# Reshaping a nanobody against a bacterial GTP-binding protein

The target is a bacterial GTP-binding protein, possibly just one domain of it, and the binder is a 119-residue nanobody.

Target sequence: MPIENHSLVNELPEYKDQIHELKMNDENFRRLFEEYHFLTHEIENIEKEIVLASTMEEEEFKKRRLHLKDTMFDMLRKAKDSEATA

Starting nanobody: EVQLVESGGGVVQPGGSLRLSCAASGSIEGALLMAWYRQAPGKQRELVALIFGTGTINSADSVKGRFTISRVNAKDTVYLQMNSLRPEDTALYYCYMALREGGGYARYWGQGTLVTVSS

Co-folded model of the target and the binder:
């Protein structure tokens, strides 16, 4: 499913509702999510040897994917905290 | 469909500079990845520099400090500034872009521009 990203929901299941909400309503989060999903797919293709890639390429994509996850986690945490104070 | 056309390659002496351009036939504003790759004869294609769609830039260790990738969205163009060129930088340089299209991703390659570094 190219739209569905099981890896992020699986890694941050307690934020499932916030992931859905921000994907729908926050353009910045949506761009980060799309890049995260794209990199997940590219890394899988490299690991399955469907696409030939250098060590530098693979490491750069993995570092970026991790950074995107951390960035989105901060956004999700803030969104959940804001719901608690409303 | 997007077409990528590279230009700016040529013959240059060691220590020289070149600026490569990659003109896209469509908007690059929504790009997920923009990159320069290179391939020397008999070698595997390798990543030289990239811009992620959210803005982060990086380059291979072998060119770090010497090569700088940039983009100008208004011109739908990506650049590679190459300074302090060395003979080992000799290669065919390819522009690459990954763009969101419909429900998936489309990946485009240019035909390449040749860079030769020799005395």
């Amino acid at each position: 499913m190219p739209i569905e990203n099981h890896s992020l929901v699986n890694e941050l299941p307690e934020y499932k509702d916030q992931i859905h909400e921000l994907k729908m309503n926050d353009e910045n989060f949506r761009r980060l999510f799309e890049e995260y999903h794209f990199l997940t797919h590219e890394i899988e293709n490299i690991e399955k040897e469907i696409v030939l890639a250098s060590t530098m390429e693979e490491e750069e994509f993995k570092k970026r994917r991790l950074h995107l996850k951390d960035t989105m986690f901060d956004m999700l945490r803030k969104a959940k905290d804001s719901e608690a104070t409303a | 469909e997007v077409q990528l056309v590279e230009s700016g390659g040529g013959v240059v002496q060691p220590g020289g500079s070149l600026r490569l351009s990659c003109a896209a036939s469509g908007s690059i504003e929504g790009a997920l990845l923009m990159a320069w790759y290179r391939q020397a004869p008999g070698k595997q294609r390798e990543l030289v520099a990239l811009i992620f769609g959210t803005g982060t830039i990086n380059s291979a260790d072998s060119v770090k400090g010497r090569f700088t990738i940039s983009r100008v969205n208004a011109k739908d163009t990506v650049y590679l500034q190459m300074n302090s060129l060395r003979p080992e930088d000799t290669a065919l340089y390819y522009c690459y872009m990954a763009l969101r299209e419909g429900g998936g991703y489309a990946r485009y390659w240019g035909q390449g521009t040749l860079v030769t570094v020799s005395s």

The site is helical. One stretch of the target presents R31, E34, E35, F38, L39, H41 and E42, and another supplies E57, E60, F61 and R64. Numbering runs sequentially along each chain and follows no antibody scheme.

All structures and outcomes here are computed from models, not measured. Each variant is compared with its parent, the best design up to that point.

## 1. What does F52→Y + T54→K + Y105→R do?

The variant ranks far worse. In the parent, CDR2's F52 nestles among target E35, L39, E60, F61 and R64, while T54 hydrogen-bonds to target E35 and R64. CDR3's Y105 rests against target H37 and F38. Adding positive charge beside R64 or removing the ring at 105 could be costly, but the variant has no reliable pose to show which edit matters.

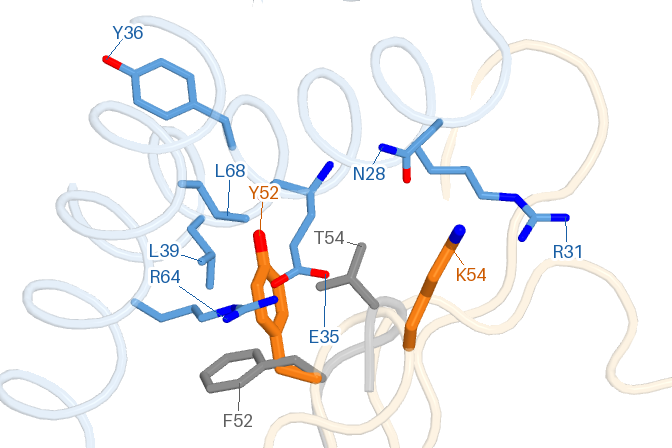
F52→Y + T54→K laid onto the parent's pose near target E35, L39 and R64, with old side chains gray, new ones orange and target residues blue. Each close-up shows one of several predicted models, with close polar atoms joined by dashes; the description keeps to bonds found in a majority of the models.

## 2. How does F52→P + G53→R fare?

It is predicted to bind worse. The parent's G53 donates or accepts a backbone hydrogen bond with target E35, right beside the F52 ring. Proline removes that ring and constrains the backbone, while arginine adds bulk where there was none. Either could disturb CDR2, though the model cannot place this variant with confidence.

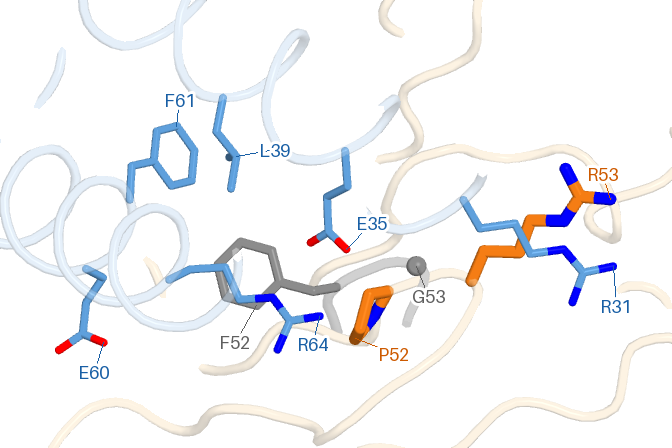
F52→P + G53→R near target E35, L39, F61 and R64.

## 3. What comes of T54→S?

The ranking is essentially unchanged. Serine keeps threonine's hydrogen bonds to target E35 and R64, but gives up its close contact with target R31, L32 and E35. The binder's G53 also loses its bond to E35. The polar bonds at 54 therefore seem to matter more than the methyl group.

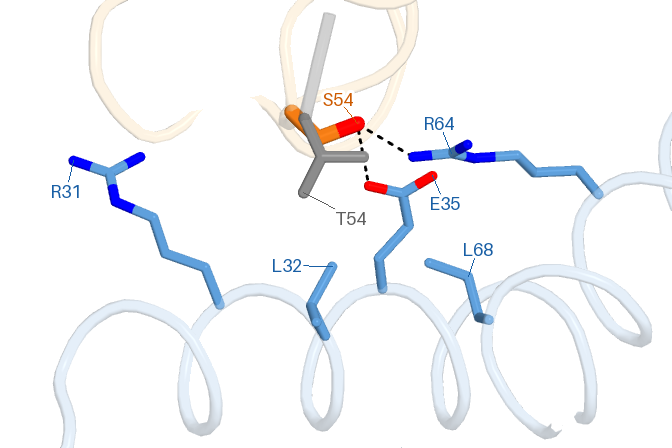
T54→S near target R31, L32, E35 and R64.

## 4. Where does T54→W + T56→E + A98→Y lead?

To a predicted loss. The parent's T54 and T56 both hydrogen-bond to target R64, and A98 in CDR3 sits against target F38. Glutamate could in principle pair with R64, but it arrives with two large rings in place of small side chains. Crowding is plausible, although no dependable pose emerges to confirm it.

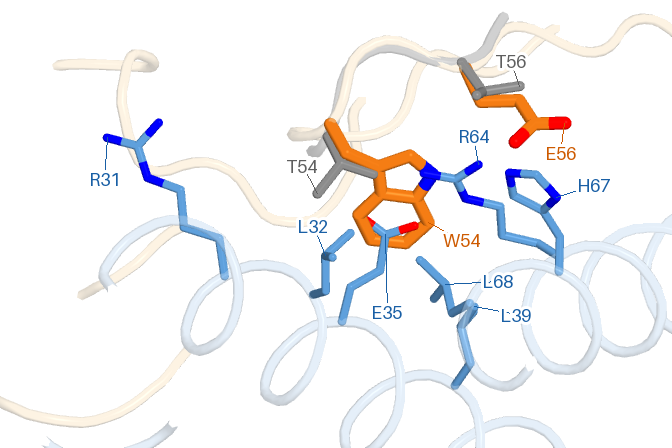
T54→W + T56→E laid onto the parent's pose near target E35, R64 and L68.

## 5. What is the effect of T56→I?

The modelled interface holds steady. Threonine's hydrogen bond to target R64 gives way to nonpolar contact with the same residue. Arginine has a hydrocarbon stem as well as a charged tip, which may explain why either side chain serves.

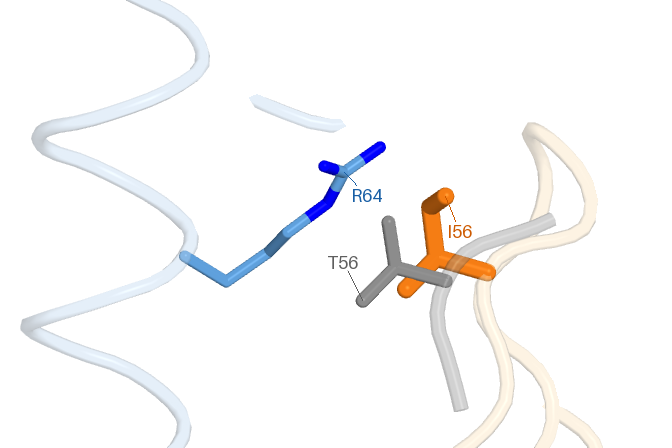
T56→I beside target R64.

## 6. Does Y96→F change anything?

The variant ranks about level with its parent. Y96, at the base of CDR3, only grazes target E42, and phenylalanine makes no consistent target contact. The lost hydroxyl apparently contributes little.

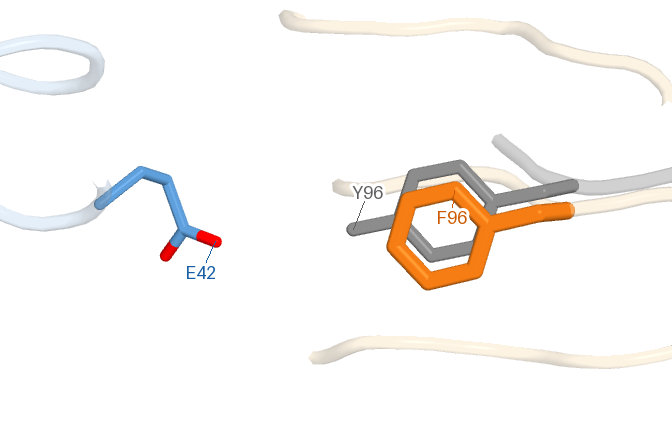
Y96→F near target E42.

## 7. What happens with L50→V + F52→W + G53→A?

These CDR2 edits are predicted to destabilize the complex. Valine loses leucine's faint contact with target E60 and F61. Tryptophan still meets target E35, L39 and R64 but no longer E60 or F61, while A53 keeps the backbone bond to E35.

Elsewhere, binder L47 gains contact with target E60, but binder L33 leaves target F61 and T54 fits less closely against target R31 and E35. This suggests a looser fit overall, with no single edit clearly responsible.

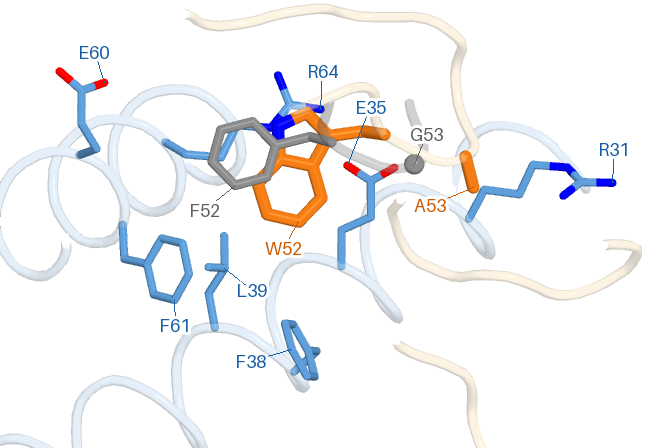
F52→W + G53→A near target E35, L39, E60, F61 and R64.

## 8. How does T54→H + R100→P + G103→Y compare?

There is no clear predicted gain or loss. Histidine preserves the side-chain hydrogen bonds to target E35 and R64, though the backbone bond goes. In CDR3, proline gives up the salt bridge to target E34, and Y103 merely brushes target E4. Binder Y105 gains a hydrogen bond to target E42, while F52 loses touch with target E35 and L39. These shifts may offset each other.

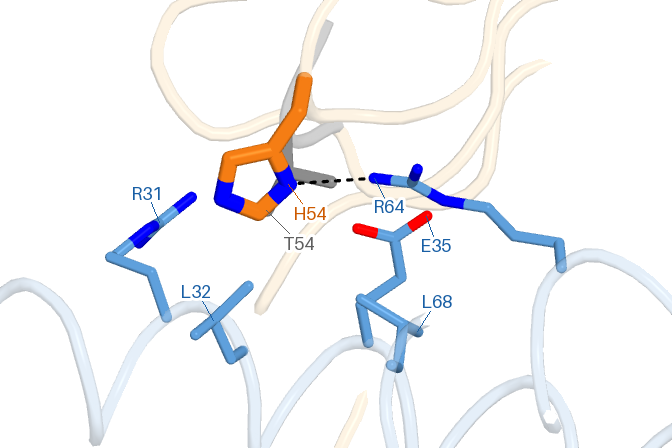
T54→H near target R31, L32, E35 and R64.

## 9. What follows from L33→N + L50→F?

The variant ranks worse. CDR1's L33 lies against target F38 and F61, an aromatic surface that should suit leucine better than polar asparagine. Phenylalanine also adds bulk at 50, near target E60 and F61. With the pose uncertain, both explanations remain inferences.

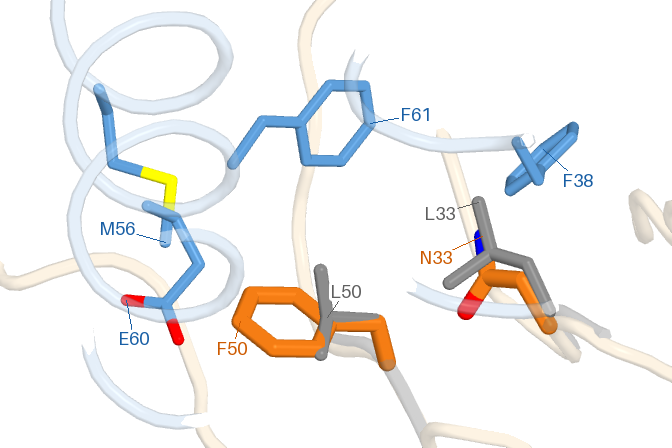
L33→N + L50→F laid onto the parent's pose near target F38, E60 and F61.

## 10. And what about L33→F + S59→W?

A large loss is predicted, and the model finds no convincing pose. Position 33 stays hydrophobic, but a rigid ring may not fit against target F38 and F61 as leucine does. The parent's S59 has no regular target contact, yet tryptophan there could still disturb the binder, so the blame cannot be assigned.

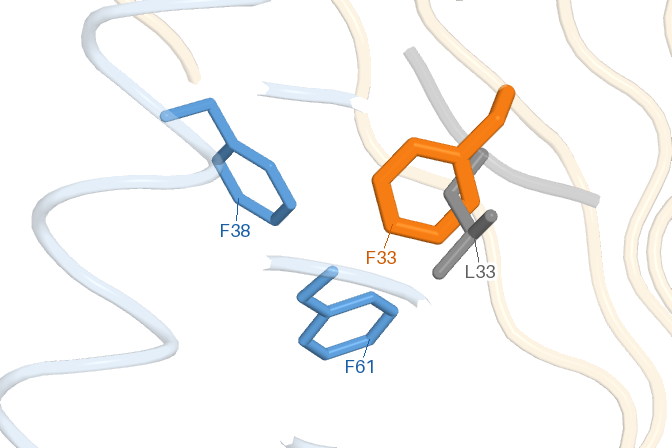
L33→F near target F38 and F61.

## 11. What does L33→N + G53→S + R107→M bring?

The modelled interface deteriorates sharply. The edits reach all three loops: L33 at target F38 and F61, G53 at target E35, and R107, which hydrogen-bonds to target H41 and forms a salt bridge with E42. Methionine can replace neither polar interaction. The new pose is unreliable, but every variant that replaces L33 has lost ground, always alongside other edits.

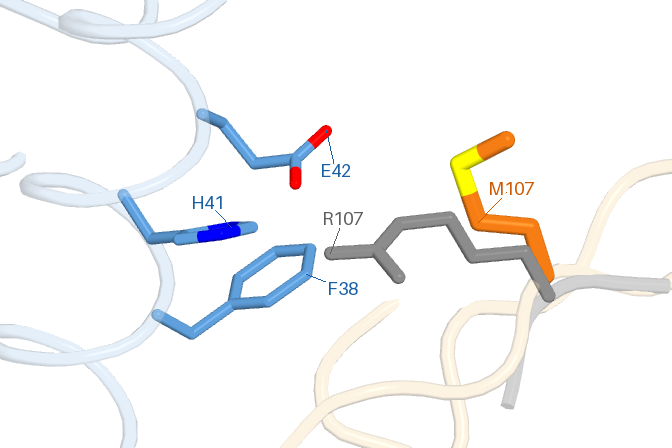
R107→M laid onto the parent's pose near target F38, H41 and E42.

## 12. What does F52→W do alone?

It ranks much like the parent. Tryptophan contacts target L39, F61 and R64 but lets go of E35 and E60, and binder T54 slips away from target R31 and L32. A larger ring seems tolerated, so the loss in variant 7 probably involves the other edits or their combination.

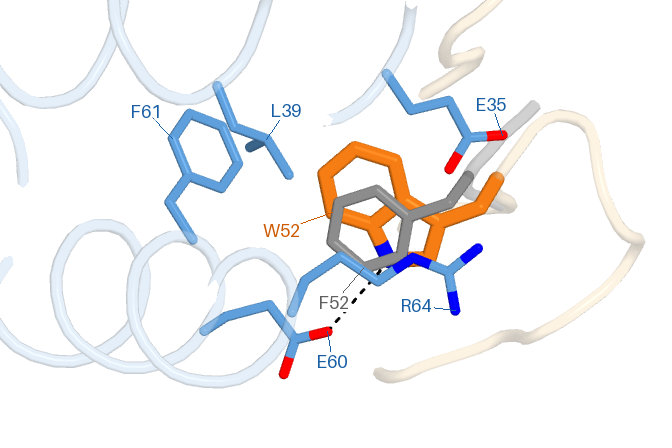
F52→W among target E35, L39, E60, F61 and R64.

## 13. How does E29→A + N58→L turn out?

The pair is predicted to stabilize the complex, and it becomes the new parent. In CDR2, leucine keeps asparagine's contact with target E60 without the hydrogen bond. Neither residue at CDR1 position 29 touches the target consistently, and binder L33 loses contact with target F61.

The contacts do not explain the gain. Removing a negative charge near an acidic surface might help, as might replacing an amide that is costly to strip of water.

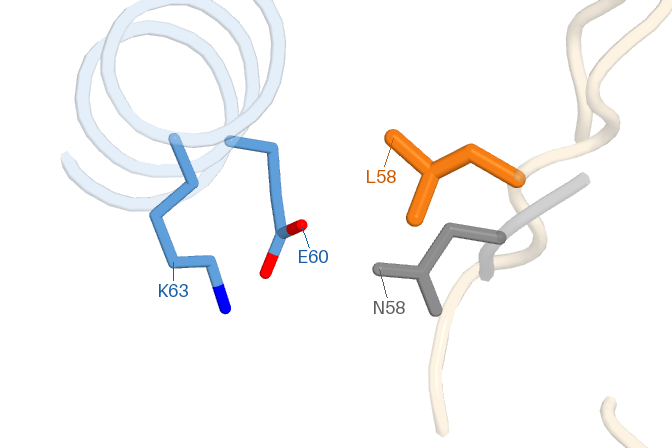
N58→L near target E60 and K63.

## 14. What is the result of G30→D + F52→Y?

Predicted binding stays about the same, so the parent stands. Tyrosine keeps the ring's contacts with target E35, L39, F61 and R64 and adds a hydrogen bond to E60. D30 in CDR1, like glycine, makes no lasting contact.

Binder L33 regains target F61, and framework R71 is no longer close to the like-charged target R31. However, binder T54 loses contact with target L32 and T56 with target R64, perhaps cancelling the benefit.

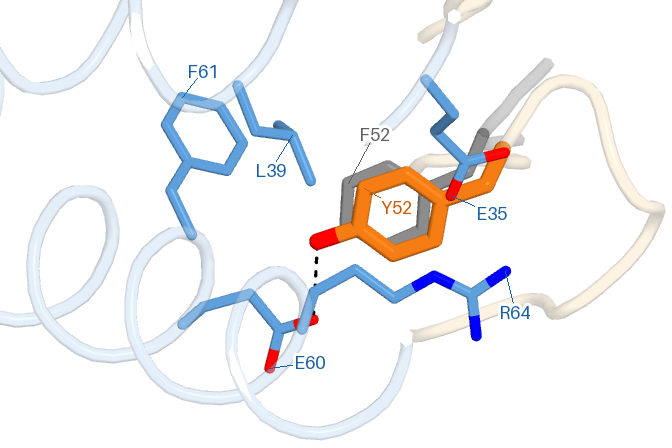
F52→Y among target E35, L39, E60, F61 and R64.

## 15. Does L58→A + R107→K shift the ranking?

Not appreciably. Alanine still reaches target E60, and lysine keeps the salt bridge to target E42 while dropping the hydrogen bond to H41. Binder L33 again meets target F61, and binder R71 moves clear of target R31. Neither leucine's full length nor the H41 bond appears essential.

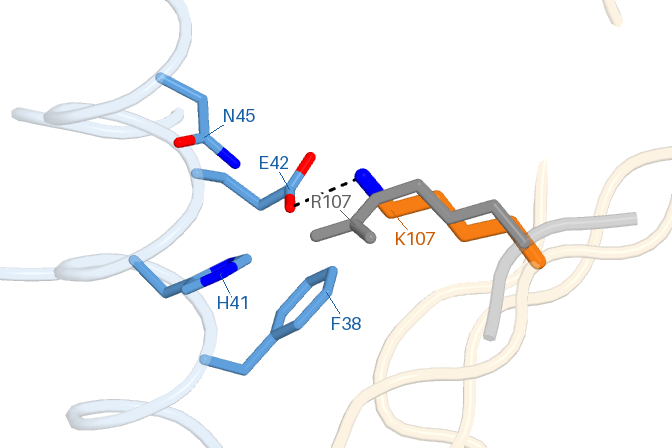
R107→K near target H41 and E42.

## 16. What happens with R107→Y?

The modelled interface improves, and this edit is carried forward. Arginine's salt bridge to target E42 and its bond to H41 are replaced by a tyrosine that both hydrogen-bonds to E42 and lies against it. The like-charge approach of binder R71 to target R31 disappears too, but that also happens in variants with no gain. The likelier reason is that E42 suits a partner combining a polar group with a broad contact surface.

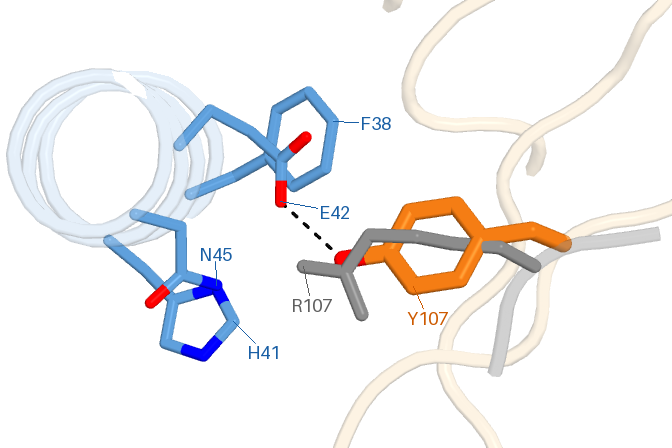
R107→Y near target F38, H41, E42 and N45.

## 17. How does G30→D + F52→Y + T56→G fare?

It is predicted to bind better and becomes the parent. Y52 keeps the ring's contacts, now also resting against target E60 and hydrogen-bonding to it. Glycine gives up threonine's bond to target R64 and hardly reaches that residue, while D30 makes no steady contact.

The first two edits made no difference in variant 14. Glycine may let CDR2 settle around the tyrosine, but Y107 is also present now, so T56→G cannot take sole credit.

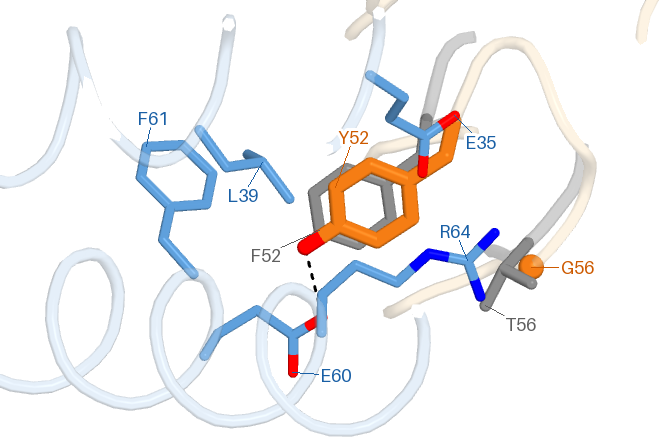
F52→Y + T56→G near target E60, F61 and R64.

## 18. What comes of A29→G + L32→F + G56→Y?

The variant ranks far worse. In this parent, A29 makes a backbone hydrogen bond to target R31, which glycine loses. Binder F32 meets target E34 and F38 as leucine did, and Y56 leans on target R64. Meanwhile, binder Y52 loses its close fit against target E60 and F61, and G53 its bond to target E35. The added bulk or a looser CDR1 may be pulling CDR2 out of place.

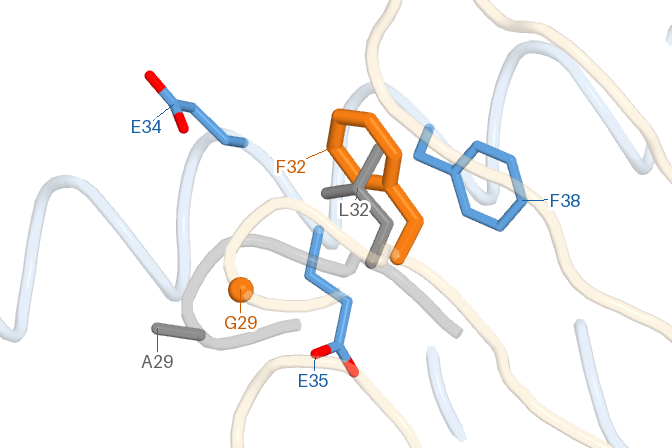
L32→F + A29→G near target E34, E35 and F38.

## What this target wants

The best design is variant 17, which carries E29→A + G30→D + F52→Y + T56→G + N58→L + R107→Y. It ranks far better than the start, with a confidently modelled interface.

Final nanobody: EVQLVESGGGVVQPGGSLRLSCAASGSIADALLMAWYRQAPGKQRELVALIYGTGGILSADSVKGRFTISRVNAKDTVYLQMNSLRPEDTALYYCYMALREGGGYAYYWGQGTLVTVSS

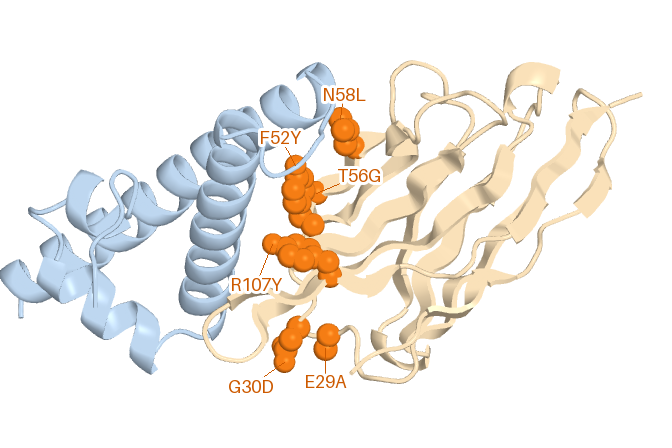
The final complex, with the target pale blue, the binder pale orange and side chains that differ from the start as orange spheres.

The predictions favor an aromatic ring at binder position 52, among target E35, L39, F61 and R64. The best design uses tyrosine, which also bonds to E60. Around it they favor glycine at 53 and a modest hydrogen-bonding side chain at 54 for target E35 and R64, whether threonine, serine or possibly histidine. Glycine at 56 and leucine or alanine at 58 fit as well, though each was tried only with other edits.

Target F38 is covered by binder L32, L33, A98 and Y105, with L33 also reaching target F61. At 107, tyrosine is favored over a positive charge against target E42, the clearest result from a single edit. Binder R100 pairs with target E34 but appears replaceable, while framework Y37 and L47 meet target E57 and remain untested.

The predictions argue against replacing L33, removing the ring at 52, or crowding 53 and 54 with arginine, lysine or tryptophan. Those warnings all come from combined edits. Despite the site's many glutamates, the models favor close fit and well-placed hydrogen bonds over added positive charge.